Side-chain recognition between a nanobody and an XRE family regulator

The target was an XRE family transcriptional regulator from the Parcubacteria group, or possibly one domain of it: MGRMIILHRTILQYLIECTQGVKYEFMTDISAKFGKKVKEIRLKKQMSQADLAKVLGVHSTYISGIERGVRNMALKNIERLAKALAVPIEDLIK

The starting binder was a nanobody of 117 residues: DVQLVESGGGVVQPGGSLRLSCVASGYTSSIASMGWYRQAPGKEREKVAHIYDNGVTIYADSAKGRFTISRDESKNTVYLQMNSLRPEDTAAYYCRADTTSRPDGYWGQGTLVTVSS

Here is the predicted structure of the unmutated complex.
Amino acid sequence: MGRMIILHRTILQYLIECTQGVKYEFMTDISAKFGKKVKEIRLKKQMSQADLAKVLGVHSTYISGIERGVRNMALKNIERLAKALAVPIEDLIK
Amino acid sequence: DVQLVESGGGVVQPGGSLRLSCVASGYTSSIASMGWYRQAPGKEREKVAHIYDNGVTIYADSAKGRFTISRDESKNTVYLQMNSLRPEDTAAYYCRADTTSRPDGYWGQGTLVTVSS
Repeated sequence: MGRMIILHRTILQYLIECTQGVKYEFMTDISAKFGKKVKEIRLKKQMSQADLAKVLGVHSTYISGIERGVRNMALKNIERLAKALAVPIEDLIK
Repeated sequence: DVQLVESGGGVVQPGGSLRLSCVASGYTSSIASMGWYRQAPGKEREKVAHIYDNGVTIYADSAKGRFTISRDESKNTVYLQMNSLRPEDTAAYYCRADTTSRPDGYWGQGTLVTVSS
């Protein structure tokens, strides 16, 4: 029951975005752009995904999901991410 | 501004040990992590080890098992204990402080480590 509800809501949200004139490219582009910026900064800091995960106290699959744009990050965690990458928060959202 | 002063470099034989120190002063409350990079002649600067304000340590593969990063109680002095040194470890070693307030961070002047037989 819970798996069906979660999957249904994900599919429904995607369909709503498409039918409301919001191009899929714009929504995935924002998540992909953020993930790409995270990856760029991590590599500039010479950190592996496992290194960043260790600093944040998360599993490395969480990091890979963020970087590929297939996982959203809650707003409260963006400050923690900026601190773990040791950059100004502005560098993540430009 | 943050100022970083390294010390502890020198000349050692292969298999020897050195302990590097880096003292941070000035606006140190902005520091999110401190650590060490090194640059050998003709090579790009590479990360060696970093310690974060939550105490997590990160090492480059070349340093794992041989080098240990630590810090004093004030968190303004960071040490790099380098054991089992090899000629390949010969480089200028730079202290770096990463901040959340400046994109460029801060670098020390460097301390030279030479490992030769």

The site comprised the target's helical residues K45, D51, K54, V55, A82, K83, A84 and D91 and its loop residues Q46, M47, A86, V87 and P88. Numbering runs sequentially along each chain and follows no antibody scheme. The nanobody's framework residues R45 and K47 hydrogen-bonded to target Q46. Its CDR2 lay along target D51, K54 and V55 and reached K83, while CDR3 faced target K45 and the stretch from A82 to P88.

Each step introduced mutations into the template, the best nanobody so far, and was judged against it. All structures and effects described here are model predictions, untested by experiment.

The first step made T99→I and T100→V in CDR3. T99 had only grazed target A86 and V87, and T100 was equally loose against A82, K83, V87 and P88. The pair was predicted to be advantageous and became the template. I99 remained peripheral, but V100 settled against target K83 and A86. Valine replaces the hydroxyl of threonine with a methyl, which probably suited alanine and the hydrocarbon stem of lysine, although the two mutations were not separated.

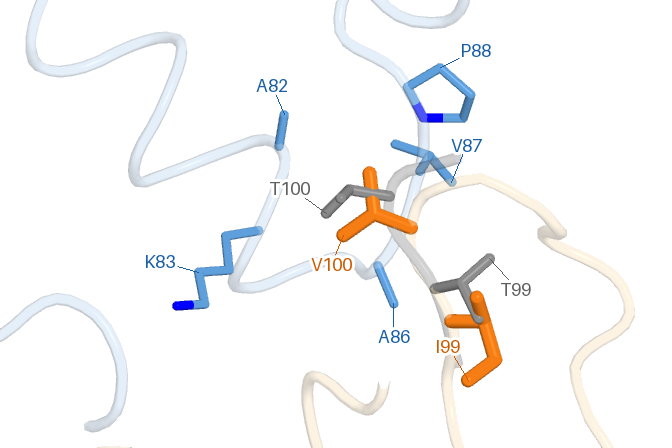
T99→I and T100→V near target K83, A86 and P88, with old side chains gray, new ones orange and target residues blue. Throughout, dashed lines are the polar contacts of just the one model drawn; only those that persist from model to model count as bonds in the text.

Next came R96→Y and V100→I. R96 had held its positive charge near target K45, and V100 had rested on K83 and A86. Predicted binding was weaker. Y96 scarcely reached the lysine and I100 kept the valine's partners, but binder I58 lost target K54 and P103 lost P88. The altered bulk may have shifted the nanobody enough to outweigh any relief of repulsion.

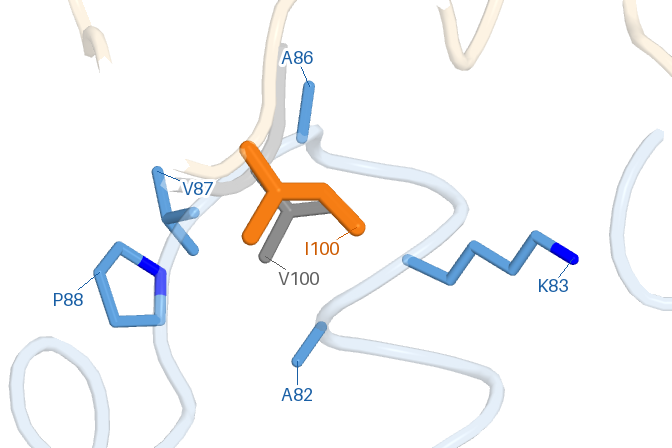
V100→I beside target K83 and A86.

The third step combined I99→T, at the edge of target A86, with V100→S, at the contact with K83 and A86. The calculation disfavored it. T99 was as marginal as the isoleucine, while S100 merely skimmed target A86, V87 and P88. Lost nonpolar packing at position 100 was a plausible cause.

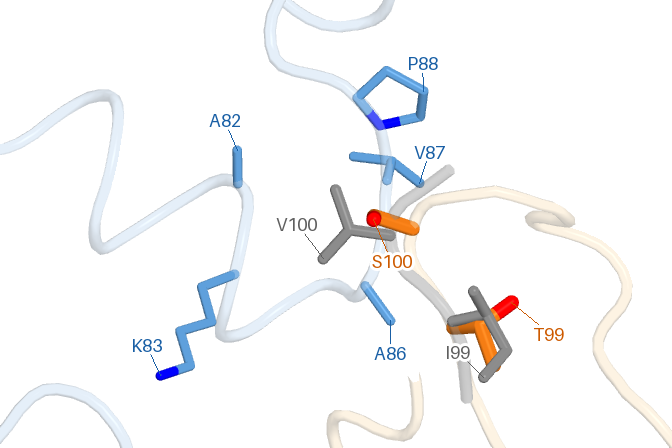
I99→T and V100→S near target A86, V87 and P88.

Y52→F and P103→V altered a CDR2 ring lying on target V55 and a CDR3 proline lying on P88. They were predicted to be tolerated, without gain, and the template was kept. F52 retained target V55 and added M47, whereas V103 had no lasting partner. Binder I58 traded K54 and V55 for M47, and V100 left K83 as D53 packed against it. Gains and losses may have cancelled.

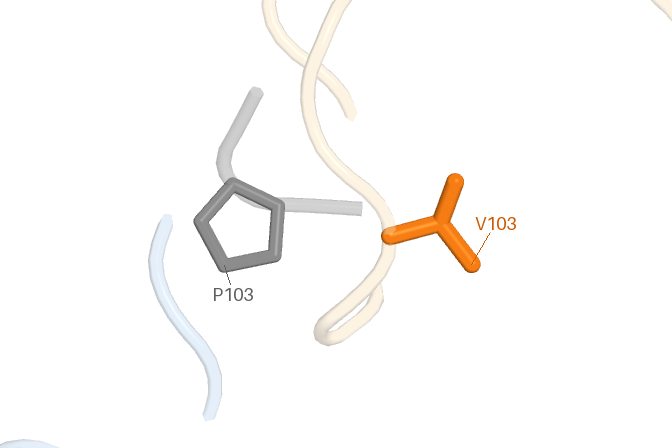
P103→V, with the old binder laid onto the new pose and no target residue near enough to be drawn.

Y52→S and I58→K replaced the ring on target V55 and an isoleucine spanning D51, K54 and V55. These mutations were predicted to destabilize the complex severely, and the nanobody could not be placed reliably. Both removed hydrophobic cover from V55, and the new lysine may also have been repelled by target K54.

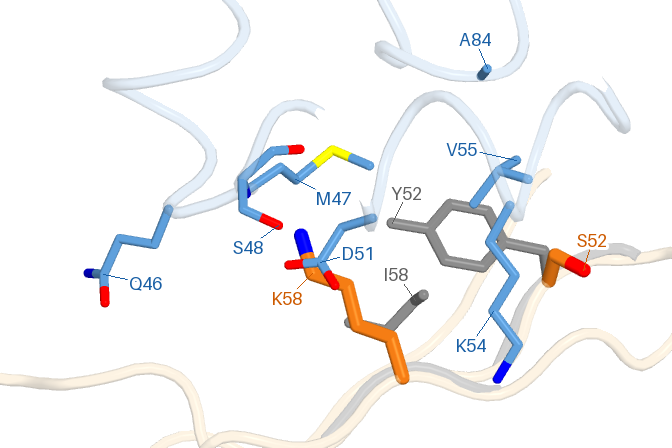
Y52→S and I58→K near target D51, K54 and V55, with the variant laid onto the earlier design's pose.

The sixth step paired Y52→H, at the same V55 contact, with D53→P, at a salt bridge to target K83. Predicted binding was much weaker. H52 still lay on V55, but P53 made no persistent contact, and binder V100 slid from K83 toward P88, which P103 lost. Proline removed the complementary charge and could also have strained CDR2, though the more polar ring may have shared the blame.

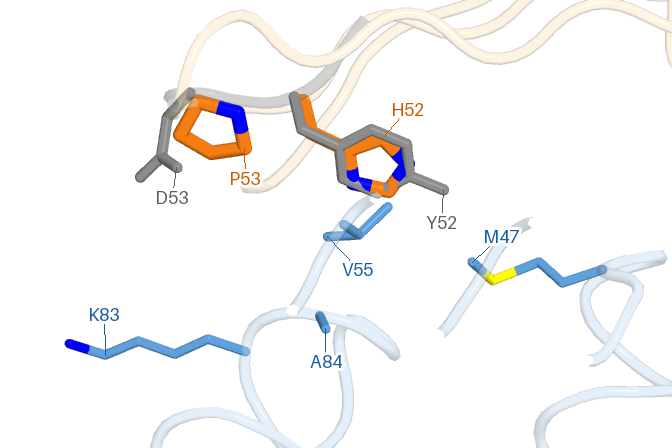
Y52→H and D53→P with target V55 and K83.

R96→T and D98→E both concerned target K45, which faced the like charge of R96 and formed a salt bridge with D98. The aspartate also touched target A86. This combination was favored by the calculation and was carried forward as the template. T96 stood clear of the target, while E98 preserved both the bridge and the A86 contact. Elsewhere, binder I58 moved from K54 and V55 to M47, and the new template also had V100 against target V87 and CDR1 residue A32 against K83. Removing a competing positive charge without adding bulk probably helped, as might the longer reach of glutamate, but neither was tried alone.

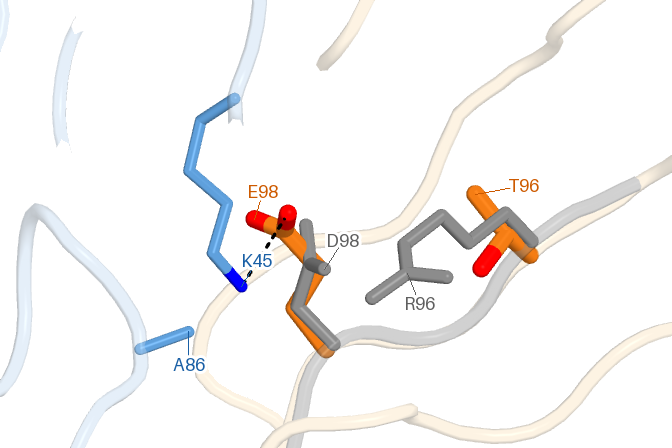
R96→T and D98→E with target K45 and A86.

I58→Y and V100→N followed. I58 now rested on target M47 and D51, and V100 on K83, A86 and V87. The result was predicted to be highly damaging, with no dependable binding arrangement. The ring may have crowded one contact while the polar amide matched the other poorly.

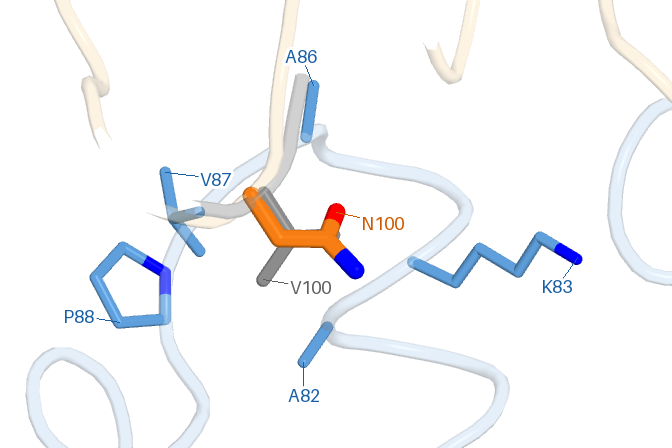
V100→N near target K83, A86 and V87.

In the ninth step, V56→F enlarged a CDR2 residue set against target K54 and V55, and P103→L replaced the proline on P88. The calculation strongly disfavored them and left the orientation of the nanobody uncertain. Excess bulk at either site was a possible explanation.

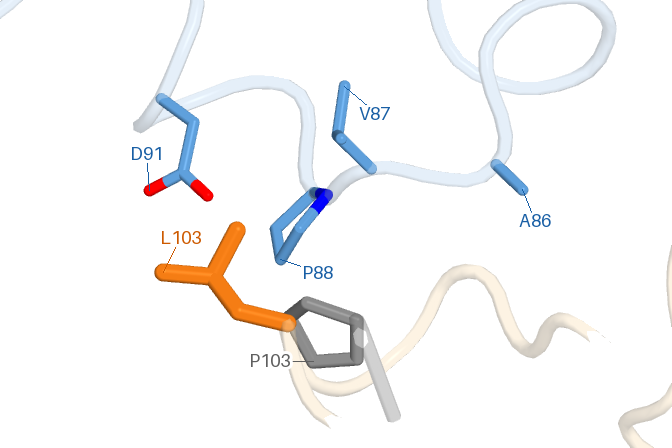
P103→L near target P88 and D91.

D53→T and V56→T changed the salt-bridge partner of target K83 and the valine on K54 and V55. The pair was predicted to destabilize the complex. T56 kept the valine's contacts, but T53 did not engage the target, and binder A32 also lost K83. As in the variant with proline at 53, the missing negative charge was a likely cost, perhaps compounded here by a hydroxyl against V55.

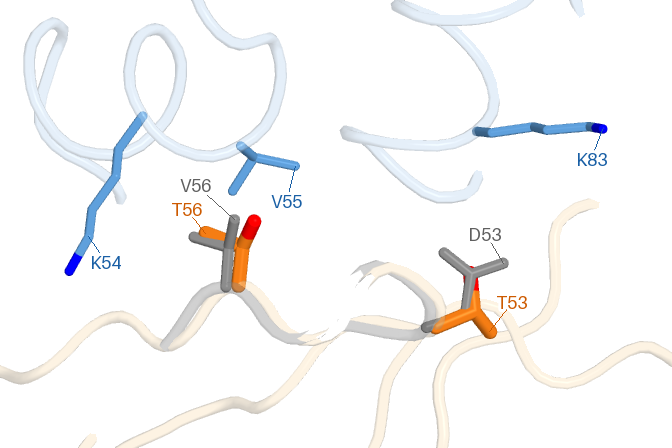
D53→T and V56→T with target K54, V55 and K83.

Y52→F, on target V55, was then joined by T57→E, at a residue whose backbone hydrogen-bonded to target K54. Predicted binding was essentially unchanged, so the template stayed. Both interactions survived. The tyrosine hydroxyl again appeared dispensable, and a bond made through the main chain would be expected to depend little on the side chain at 57.

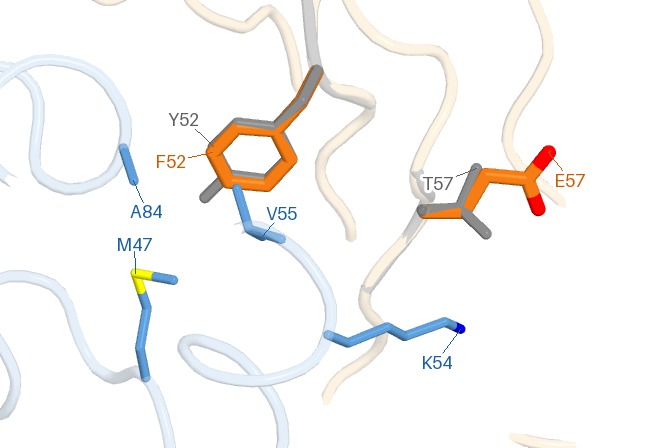
Y52→F and T57→E with target K54 and V55.

The twelfth step brought I58→Y, at the contact with target M47 and D51, together with V100→W, at the contact with K83, A86 and V87. Predicted binding fell sharply, and no trustworthy model of the complex emerged. Tryptophan may have been too large, but this step shared Y58 with the asparagine variant, so the tyrosine alone could have explained both results.

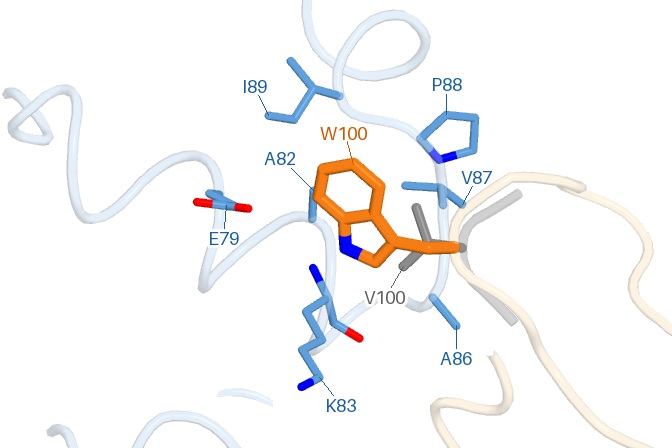
V100→W beside target A82, K83, A86 and V87.

E98→A removed the carboxylate paired with target K45, and V100→L lengthened the residue on K83, A86 and V87. Together they were predicted to be very damaging. A98 still touched A86 but could form no salt bridge, and L100 shifted to target A82 and K83. Binder Y52 gained packing and a hydrogen bond to the backbone of target A84, and I58 exchanged M47 for K54. These gains apparently could not offset the lost charge pair and the displaced CDR3 contact.

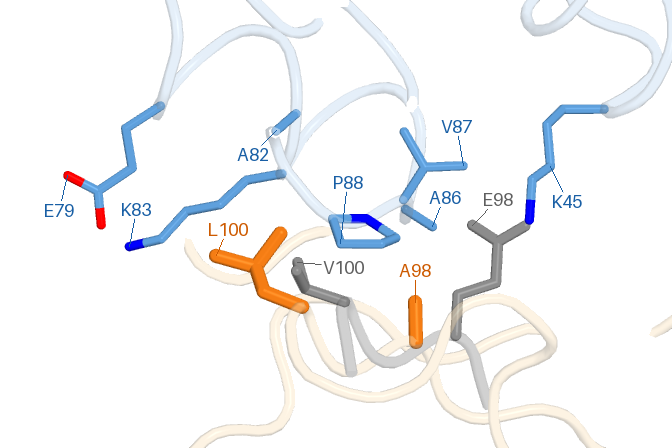
E98→A and V100→L with target K45, A82, K83 and A86.

T57→K and V100→S acted on the residue bonded through its backbone to target K54 and on the valine against K83, A86 and V87. They were predicted to be tolerated but no improvement, and were not adopted. K57 kept the hydrogen bond, as glutamate had. S100 held only target V87, while binder I58 returned from M47 to K54 and V55. Serine had earlier accompanied a decline, so its cost may have depended on the other mutations. The contacts did not settle the matter.

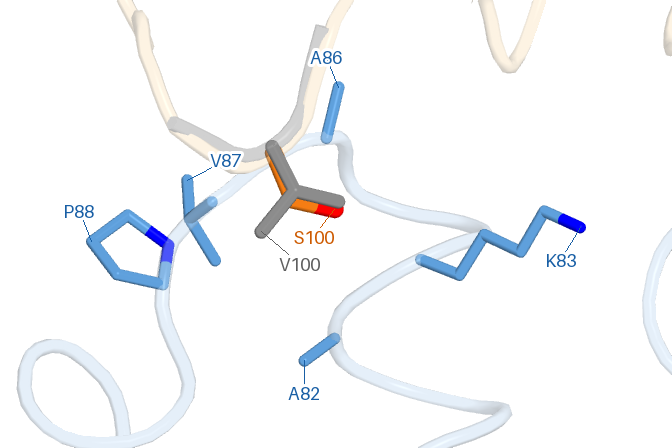
V100→S near target K83, A86 and V87.

Y52→V shortened the residue on target V55, and I99→F enlarged one that just brushed A86. The calculation disfavored the pair heavily and could not position the nanobody with confidence. Like serine, valine lacked the broad ring that probably covered V55, although F99 might also have disturbed CDR3.

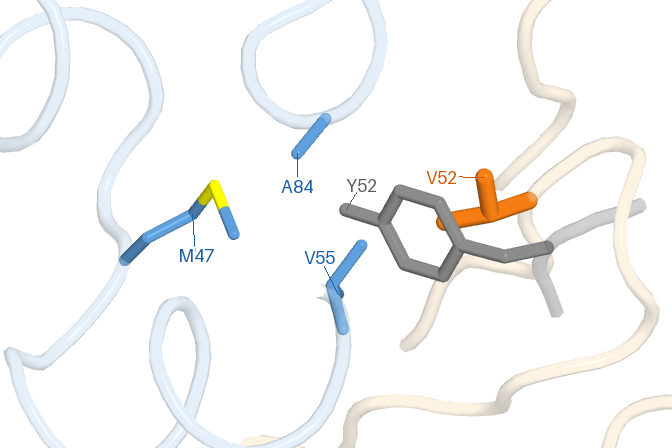
Y52→V near target M47, V55 and A84.

N54→E changed a CDR2 amide hydrogen-bonded to the backbone of target V55, and V100→L again replaced the valine on K83, A86 and V87. The complex was predicted to be greatly destabilized, and its geometry was unresolved. Glutamate cannot donate a side-chain hydrogen bond as asparagine does, but leucine at 100 had already appeared in a poor variant, so either could have been responsible.

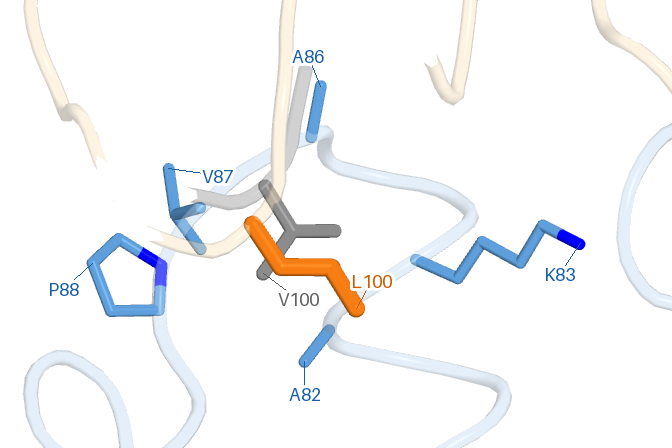
V100→L near target K83, A86 and V87.

I99→L and P103→L altered the faint contact with target A86 and the firmer one with P88. Predicted binding was far weaker. Both leucines kept those contacts, and binder V100 lost target V87, a small change that hardly explained so large a drop. An altered CDR3 conformation was possible, though valine at 103 had shown that proline itself was not indispensable.

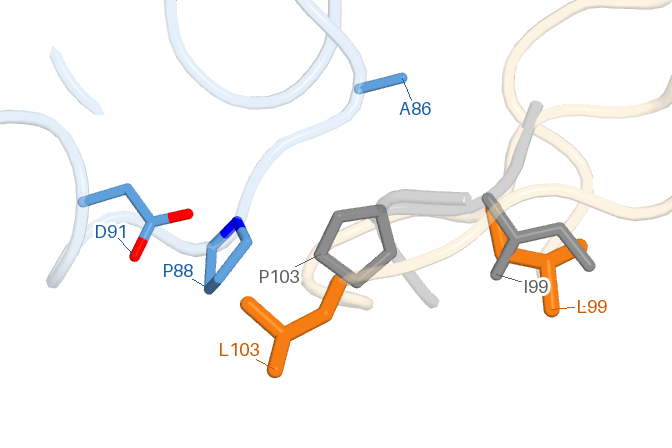
I99→L and P103→L with target A86, P88 and D91.

The best design overall came from the seventh step and carried R96→T, D98→E, T99→I and T100→V. Its modelled interface was confident, and its predicted binding was much stronger than that of the starting nanobody.

Its sequence was: DVQLVESGGGVVQPGGSLRLSCVASGYTSSIASMGWYRQAPGKEREKVAHIYDNGVTIYADSAKGRFTISRDESKNTVYLQMNSLRPEDTAAYYCTAEIVSRPDGYWGQGTLVTVSS

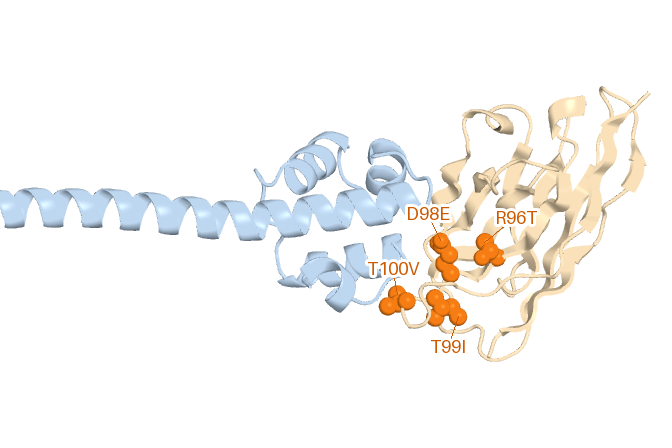
The final complex, with the target pale blue, the binder pale orange and the side chains that differ from the start as orange spheres.

Because mutations came in pairs, the preferences at single positions remain inferences. The predictions favored binder carboxylates at 53 and 98, facing target K83 and K45, with a small neutral residue at 96. Around target V55 and M47 they favored tyrosine or phenylalanine at binder position 52, valine at 56 and isoleucine at 58, with N54 bonding to the target backbone. Against target K83, A86 and V87, a compact valine at 100 did best, alongside isoleucine at 99, with P103 on target P88. Position 57 accepted either charge, and the framework bonds to target Q46 were present in both the starting and final designs. The calculations argued against removing either salt bridge, giving up the six-membered ring at 52, placing leucine at 103, or adding bulk at 56, 58 or 100.